The target is metazoan profilin: MSWDSYIDNLVAQTKDASGTAHADKACIIGIDGGAAWTSNGHACALQLQGSEGANIARCFKGKDFSAFMAGGIHVEGTKYQFLREEDGKLVLAKKKEHGSITLQASKTAVVIGHCPEGGQQGNLNKGVAVIAEYLESLGM

The starting nanobody, numbered sequentially along its chain, is: EVQLVESGGGLVQPGRSLTLSCAASGFISELVVVGWYRQAPGKQRELVAAITDDKITYADSVKGRFTISRDNAKNSIYLQMNSLRPEDTALYYCAAAKEVLSDHYWGQGTQVTVSS

Co-folded model of the target and the binder:
């Protein structure tokens, strides 16, 4: 089995009643250093660039989101505007015409999903949460 | 469709070691998650150790003392328990899942009692 099957499951969990998925890309990174667990070869892989993964992981590891508040969240070269943080483990962000990003940490990982413009971030949040909470239940 | 049978439990003195084994009826190479859980009297079942793909996780209370492993050729999952303490006394369950987000298959459990 590979971590890429988690992308498939995340996307499926964002489907609304009509069967429309509200996530188009996702990834999982390690909370220590931000290295990807999911591969970039999956059709729906969210592909973090340069130091994006490390910067995201650092904020979640330290539960200090001031860098997100001050400078946004860079994902695939796009800067998303920080919206809010909850409980030191959930972060929501948005960028006009690019959509929204939801990030949620488990003990050892950060699960990241992207919702395209016009989609429902609420459905994205559900799918991200299901995966992050599943990892938490496995001690991850 | 997957049956798990634990063995290796028993009564041991503090500081000693035990190895738990879990024999699977199906191929463990097809399992997404394999792990060991334990339940002490009056407490909730808790994770002890798990293997999820290429990553291994331990509960903080056993880290450094317990080692989980899987042997696909023998279709078995093991828990090596070193430096046992009275608080490790519990019924130990083998658990596995075939798919992400699916319910676990559970064994019947094997009792470990650490006492003078």
């Amino acid at each position: 089995m590979s971590w890429d099957s988690y992308i498939d499951n995340l996307v499926a969990q964002t489907k609304d009643a009509s069967g429309t998925a509200h996530a188009d890309k996702a990834c999982i990174i390690g909370i220590d250093g931000g290295a990807a667990w999911t591969s970039n070869g999956h059709a729906c892989a969210l592909q973090l660039q340069g130091s994006e993964g490390a910067n995201i992981a650092r904020c979640f590891k330290g539960k200090d989101f001031s860098a997100f508040m001050a400078g946004g969240i860079h994902v695939e070269g796009t800067k998303y505007q920080f919206l809010r943080e909850e409980d030191g483990k959930l972060v929501l962000a948005k960028k006009k015409e690019h959509g929204s990003i939801t990030l949620q940490a488990s003990k050892t990982a950060v699960v990241i999903g992207h919702c395209p413009e016009g989609g429902q971030q609420g459905n994205l949040n559900k799918g991200v949460a299901v995966i992050a909470e599943y990892l938490e239940s496995l001690g991850m | 469709e997957v049956q798990l049978v634990e063995s290796g439990g028993g009564l041991v003195q503090p500081g000693r070691s035990l190895t738990l084994s879990c024999a699977a009826s199906g191929f463990i190479s097809e399992l997404v998650v394999v792990g060991w859980y334990r339940q002490a009297p009056g407490k909730q079942r808790e994770l002890v150790a798990a293997i999820t793909d290429d990553k291994i996780t331990y509960a903080d209370s056993v880290k450094g003392r317990f080692t989980i492993s899987r042997d696909n050729a023998k279709n078995s999952i093991y828990l090596q328990m070193n430096s046992l303490r009275p608080e490790d006394t519990a019924l130990y369950y083998c658990a596995a899942a075939k798919e992400v987000l699916s319910d676990h298959y559970w064994g019947q459990g094997t009792q470990v009692t650490v006492s003078s």

All structures and outcomes here are computed, and none has been measured.

## Round 1

The swaps p.Val33Tyr and p.Val100Leu enlarge two nanobody valines. Val33, in CDR1, rests on profilin's Leu138, while Val100, in CDR3, lies against its helical residues Tyr6, Asn9 and Tyr134. Predicted affinity falls sharply, and the starting design remains the current lead. No reliable binding pose emerges, so new contacts cannot be assigned. Crowding is plausible, but either swap could be responsible.

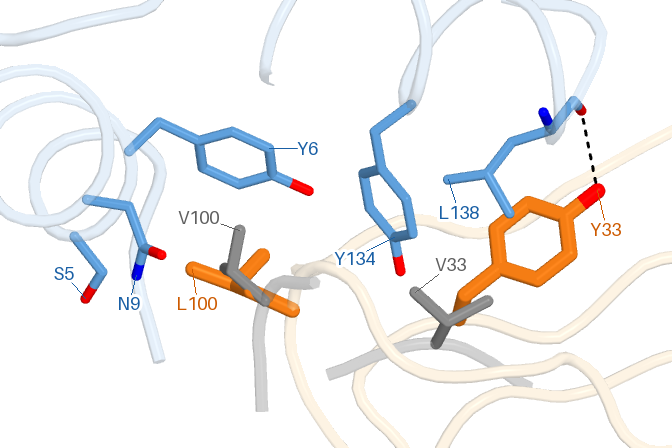
The swaps p.Val33Tyr and p.Val100Leu (old side chains gray, new orange) are shown with profilin's Tyr6, Tyr134 and Leu138 (blue). Each close-up shows one of several predicted models, with close polar atoms joined by dashes; the text goes by what most predictions agree on, which may be fewer bonds.

## Round 2

Here p.Thr52Asp places a carboxylate in CDR2, where threonine touches profilin's Trp3 and Met140, and p.Val100Ile adds a carbon beside its Tyr6, Asn9 and Tyr134. The pair ranks far worse than the current lead. The modelled complex is too uncertain for contacts to explain why.

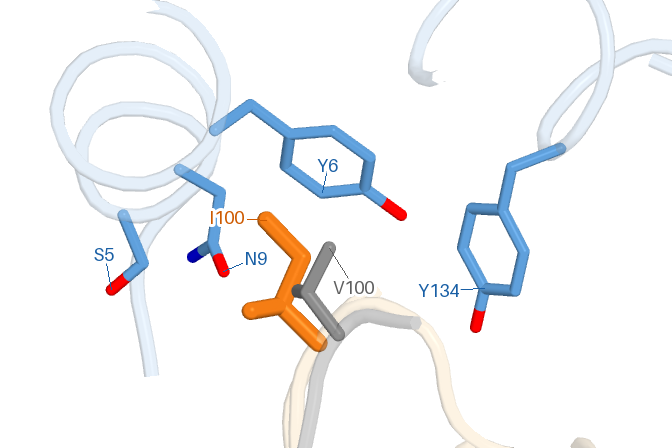
The swap p.Val100Ile is shown with profilin's Tyr6, Asn9 and Tyr134.

## Round 3

Aromatic rings enter through p.Val32Tyr and p.Val100Tyr. The nanobody's Val32 contacts profilin's Met1, and Val100 its Tyr6, Asn9 and Tyr134. The calculation strongly disfavors the variant and cannot place it reliably. One or both rings may be too large for the space a valine fills.

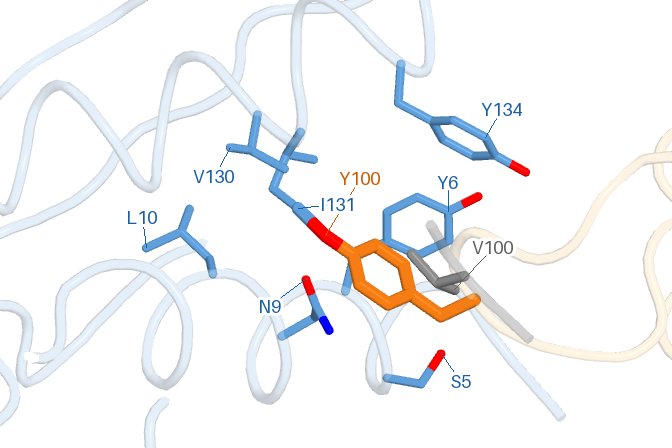
The swap p.Val100Tyr appears among profilin's Tyr6, Asn9, Ile131 and Tyr134.

## Round 4

This round combines p.Lys55Pro with p.Val100Ile. The CDR2 lysine lies along profilin's Trp3, Trp37 and Met140, and the valine meets its Tyr6, Asn9 and Tyr134. The design ranks lower, with no dependable pose. Proline may cost the loop both a long contact surface and some backbone freedom, although its effect is not isolated.

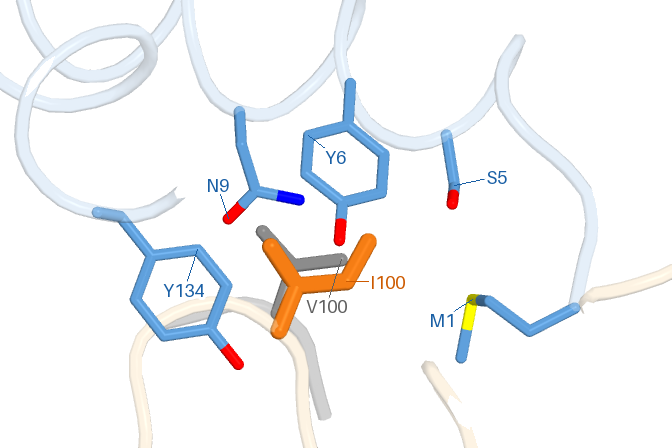
Profilin's Met1, Tyr6, Asn9 and Tyr134 are drawn around p.Val100Ile.

## Round 5

The swaps are p.Ala50Thr, p.Asp53Gly and p.Leu101Gln. The nanobody's Ala50 grazes profilin's Leu138, Asp53 meets its Ser2 and Trp3, and Leu101 sits among its Asn9, Gln13, Val130, Ile131 and Tyr134. Predicted affinity falls steeply, and the new contacts are uncertain. A polar amide is probably a poor substitute for leucine on this largely hydrophobic helical surface, though the other swaps may contribute.

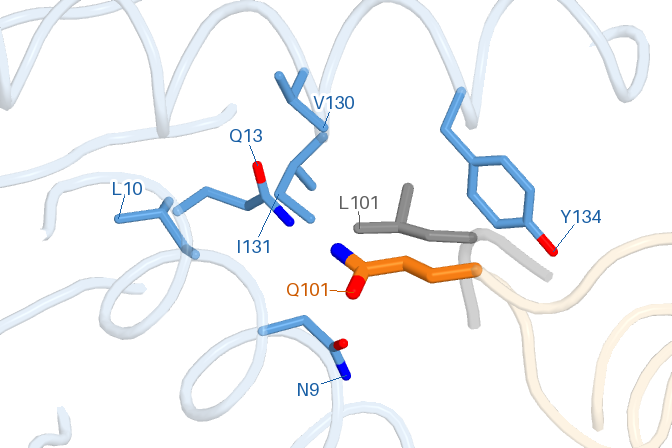
The swap p.Leu101Gln is overlaid on the current lead's pose beside profilin's Val130, Ile131 and Tyr134.

## Round 6

Next come p.Asp54Tyr, p.Lys55Met and p.Val100His. The nanobody's Asp54 hydrogen-bonds to profilin's Trp3, Lys55 touches its Trp3, Trp37 and Met140, and Val100 its Tyr6, Asn9 and Tyr134. The variant ranks much lower and has no convincing placement. Loss of the aspartate's hydrogen bond is one possible cause among several.

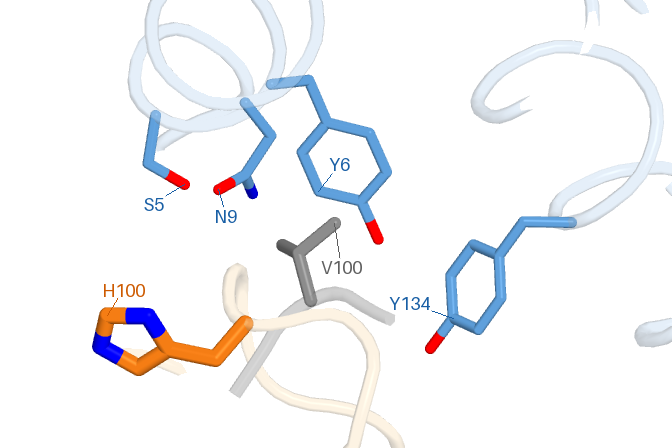
The swap p.Val100His is drawn with profilin's Tyr6, Asn9 and Tyr134.

## Round 7

Hydrophobic side chains arrive with p.Thr52Leu, p.Lys55Val and p.Lys98Phe. The nanobody's Thr52 and Lys55 share profilin's Trp3 and Met140, Lys55 also reaches its Trp37, and Lys98 only brushes its Met1. The calculation disfavors this combination and leaves its pose unresolved. Added hydrophobicity is apparently not enough, even beside tryptophan and methionine.

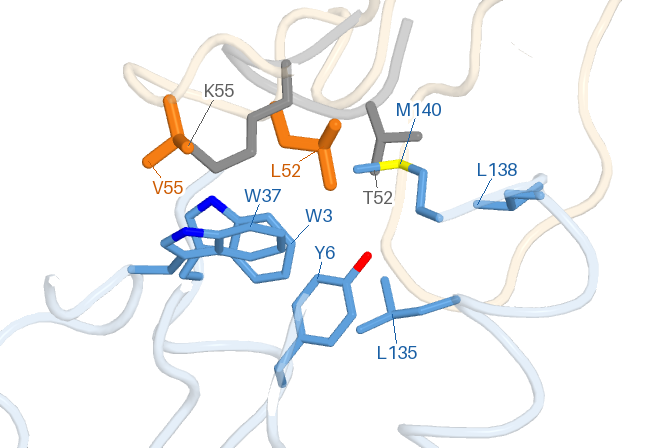
The swaps p.Thr52Leu and p.Lys55Val appear with profilin's Trp3, Trp37 and Met140.

## Round 8

In CDR3, p.Val100Gly removes the side chain facing profilin's Tyr6, Asn9 and Tyr134, while p.His104Trp enlarges one that scarcely reaches its Leu138. The result ranks far worse, without a trustworthy pose. Glycine could leave a gap and loosen the loop, or tryptophan could be hard to accommodate.

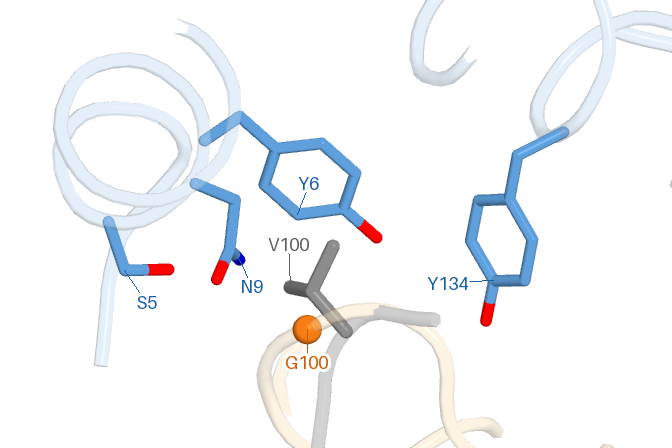
Profilin's Tyr6, Asn9 and Tyr134 are shown beside p.Val100Gly.

## Round 9

The swaps p.Val100Met and p.Leu101His alter CDR3 neighbors that together cover profilin's Tyr6, Asn9, Gln13, Val130, Ile131 and Tyr134. Predicted affinity falls by a wide margin. No binding arrangement is well supported, but flexible methionine and polar histidine may match these helices less well than branched aliphatic residues do.

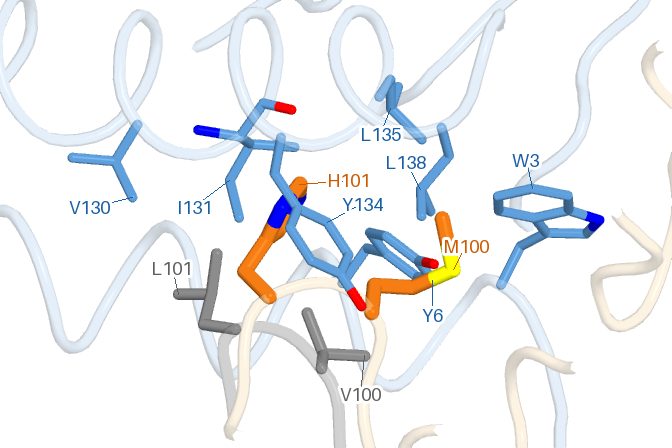
The swaps p.Val100Met and p.Leu101His are overlaid on the current lead's pose near profilin's Tyr6, Ile131 and Tyr134.

## Round 10

This variant carries p.Asp53Met, p.Thr57Tyr and p.Glu99Asn. The nanobody's Asp53 contacts profilin's Ser2 and Trp3, Thr57 rests on its Gly139 and Met140, and Glu99 skims its Tyr134. The design is heavily disfavored by the calculation, and its contacts remain undefined. Tyrosine might crowd profilin's C-terminus, but the three effects cannot be separated.

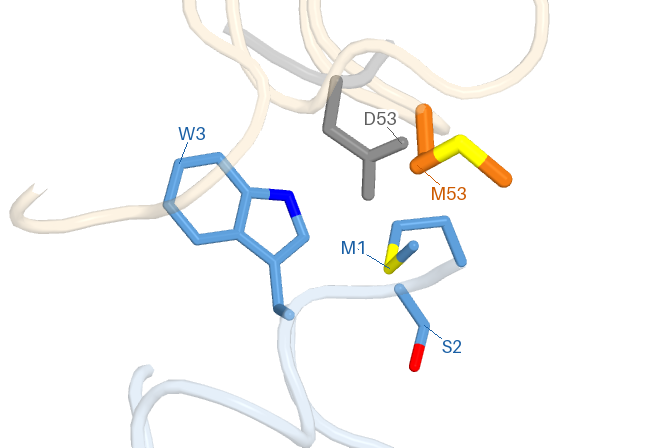
The swap p.Asp53Met appears with profilin's Met1, Ser2 and Trp3.

## Round 11

The starting design, still the current lead, receives p.Thr52Asp, p.Asp53Phe and p.Val100Ile. Thr52 touches profilin's Trp3 and Met140, Asp53 its Ser2 and Trp3, and Val100 its Tyr6, Asn9 and Tyr134. Predicted affinity rises sharply, and all three swaps pass into the current lead.

The nanobody's Asp52 keeps the threonine's partners, adds profilin's Leu138, and contacts and hydrogen-bonds to its Tyr6. Phe53 lies against profilin's Ser2, Trp3 and now Tyr6, while Ile100 retains the valine's contacts. Elsewhere in the nanobody, Thr57 gains a hydrogen bond to the backbone of profilin's Gly139, and Leu101 loses touch with profilin's Gln13.

Round 2 differs only in lacking p.Asp53Phe, so that swap is decisive in this background. The ring probably suits its aromatic neighbors, and it also breaks up what would be a mutually repelling run of aspartates at nanobody positions 52 to 54. Whether it would help alone is untested.

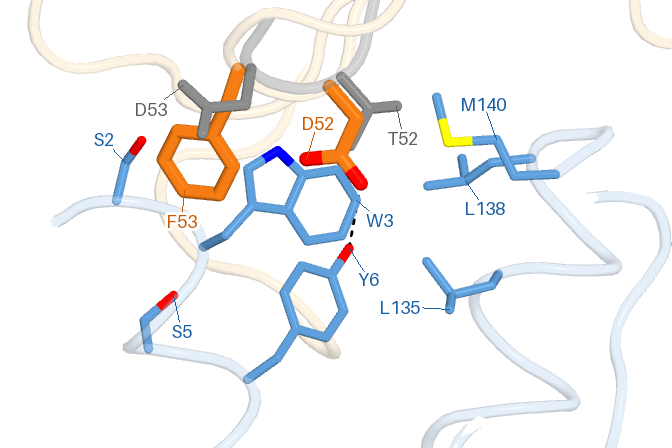
The swaps p.Thr52Asp and p.Asp53Phe are shown with profilin's Ser2, Trp3, Tyr6, Leu138 and Met140.

## Round 12

The swaps are p.Val33Ile and p.Asp52Val. In the current lead, Val33 touches profilin's Leu138, and Asp52 hydrogen-bonds to profilin's Tyr6 while meeting its Trp3, Leu138 and Met140. The variant ranks worse and is set aside. Ile33 adds a contact with profilin's Tyr134, but Val52 loses Tyr6 entirely while keeping the other partners. The lost hydrogen bond likely outweighs the added packing, though isoleucine may carry its own cost.

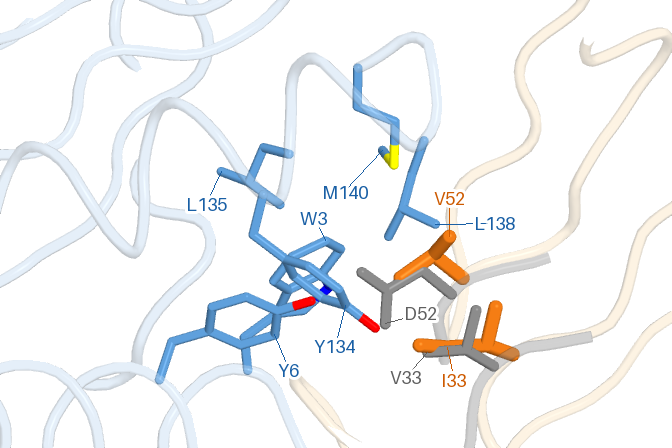
Profilin's Trp3, Tyr6, Tyr134 and Leu138 are drawn with p.Val33Ile and p.Asp52Val.

## Round 13

With p.Asp52Gly and p.Phe53Met, the nanobody exchanges the aspartate bonded to profilin's Tyr6 and the ring lying on its Ser2, Trp3 and Tyr6. The design ranks far below the current lead, with no reliable pose. Glycine cannot supply a side-chain hydrogen bond and methionine has no aromatic face, so either loss may matter.

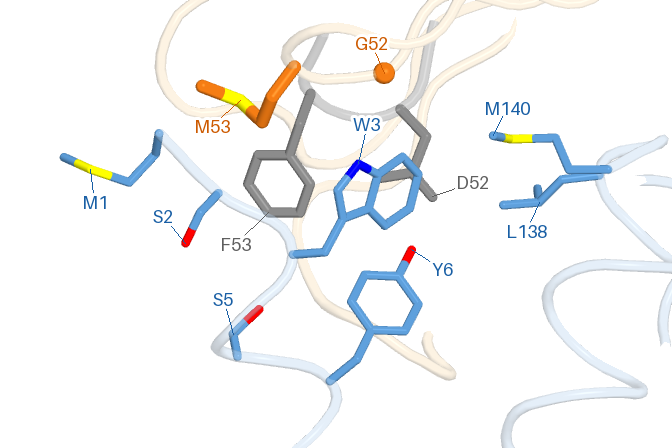
The swaps p.Asp52Gly and p.Phe53Met appear beside profilin's Ser2, Trp3, Tyr6 and Met140.

## Round 14

This round joins p.Asp54Met, p.Ile100Val and p.Leu101Trp. The nanobody's Asp54 hydrogen-bonds to profilin's Trp3, while Ile100 and Leu101 together cover its Tyr6, Asn9, Val130, Ile131 and Tyr134. Predicted affinity falls greatly, and the placement becomes uncertain. Valine makes the same contacts as isoleucine in the starting design, so the missing carboxylate or the bulky tryptophan is the likelier cause.

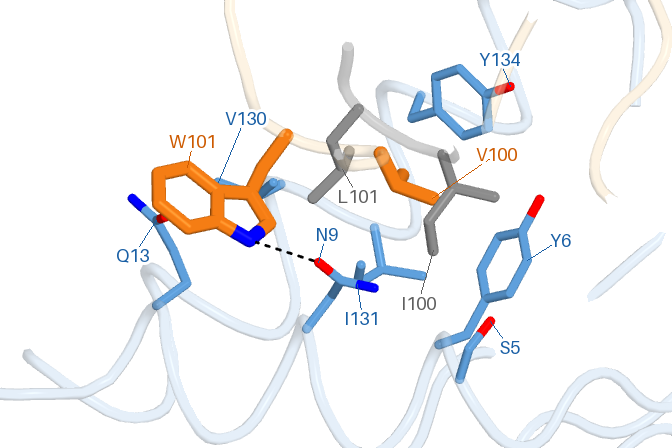
The swaps p.Ile100Val and p.Leu101Trp are shown with profilin's Tyr6, Asn9, Val130, Ile131 and Tyr134.

## Round 15

The swaps are p.Thr57Ser and p.Lys98Glu. The nanobody's Thr57 rests on profilin's Gly139 and Met140 and hydrogen-bonds to the Gly139 backbone, whereas Lys98 has no lasting contact. The calculation favors the pair, and the variant becomes the current lead.

Ser57 keeps the same packing partners but bonds to the backbone of profilin's Leu138 instead, and Glu98 makes no persistent contact either. Losing a methyl group may let the hydroxyl settle more comfortably, although an indirect effect of the charge reversal is also possible.

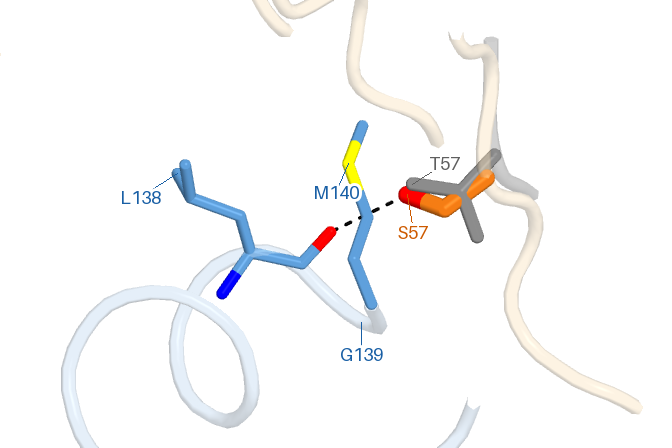
The swap p.Thr57Ser is drawn with profilin's Leu138, Gly139 and Met140.

## What the predictions favor

The best design overall ranks far better than the start and carries p.Thr52Asp, p.Asp53Phe, p.Thr57Ser, p.Lys98Glu and p.Val100Ile: EVQLVESGGGLVQPGRSLTLSCAASGFISELVVVGWYRQAPGKQRELVAAIDFDKISYADSVKGRFTISRDNAKNSIYLQMNSLRPEDTALYYCAAAEEILSDHYWGQGTQVTVSS

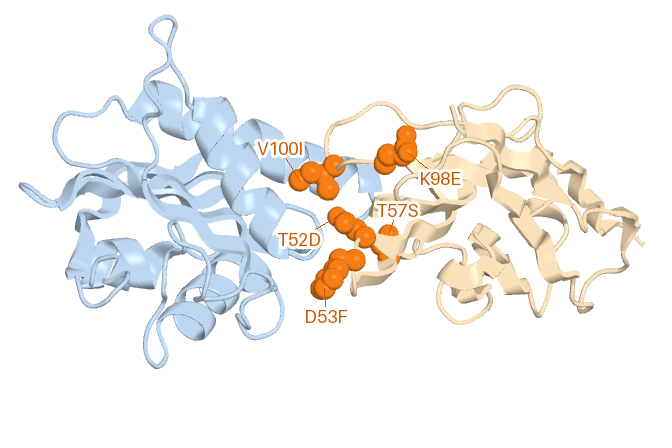
The final complex shows profilin in pale blue and the nanobody in pale orange, with side chains that differ from the start as orange spheres.

The predictions favor a CDR2 that bridges profilin's two ends. Phe53 offers an aromatic face to profilin's Met1, Ser2 and Trp3 in the final model, flanked by Asp52 and Asp54, which hydrogen-bond to its Tyr6 and Trp3 respectively. The long side chain of Lys55 lies along profilin's Trp3, Trp37 and Met140, and a small hydroxyl residue at position 57 bonds to its C-terminal backbone.

In CDR3, the favored residues are branched and aliphatic: Ile100 and Leu101 cover profilin's helices, and the Leu101 backbone hydrogen-bonds to its Tyr134. The nanobody's Val32 meets profilin's Met1, Val33 and Leu47 touch its Leu138, and Asp60 forms a salt bridge with its Lys107.

The calculation disfavors combinations that put rings at nanobody positions 32, 33, 100 or 101, make position 101 polar, introduce glycine at contact sites, replace Asp54 or Lys55, or line up three aspartates in CDR2. Every round changes several residues, so these cautions depend on context: Asp52 and Ile100 are disfavored alongside Asp53 but favored alongside Phe53.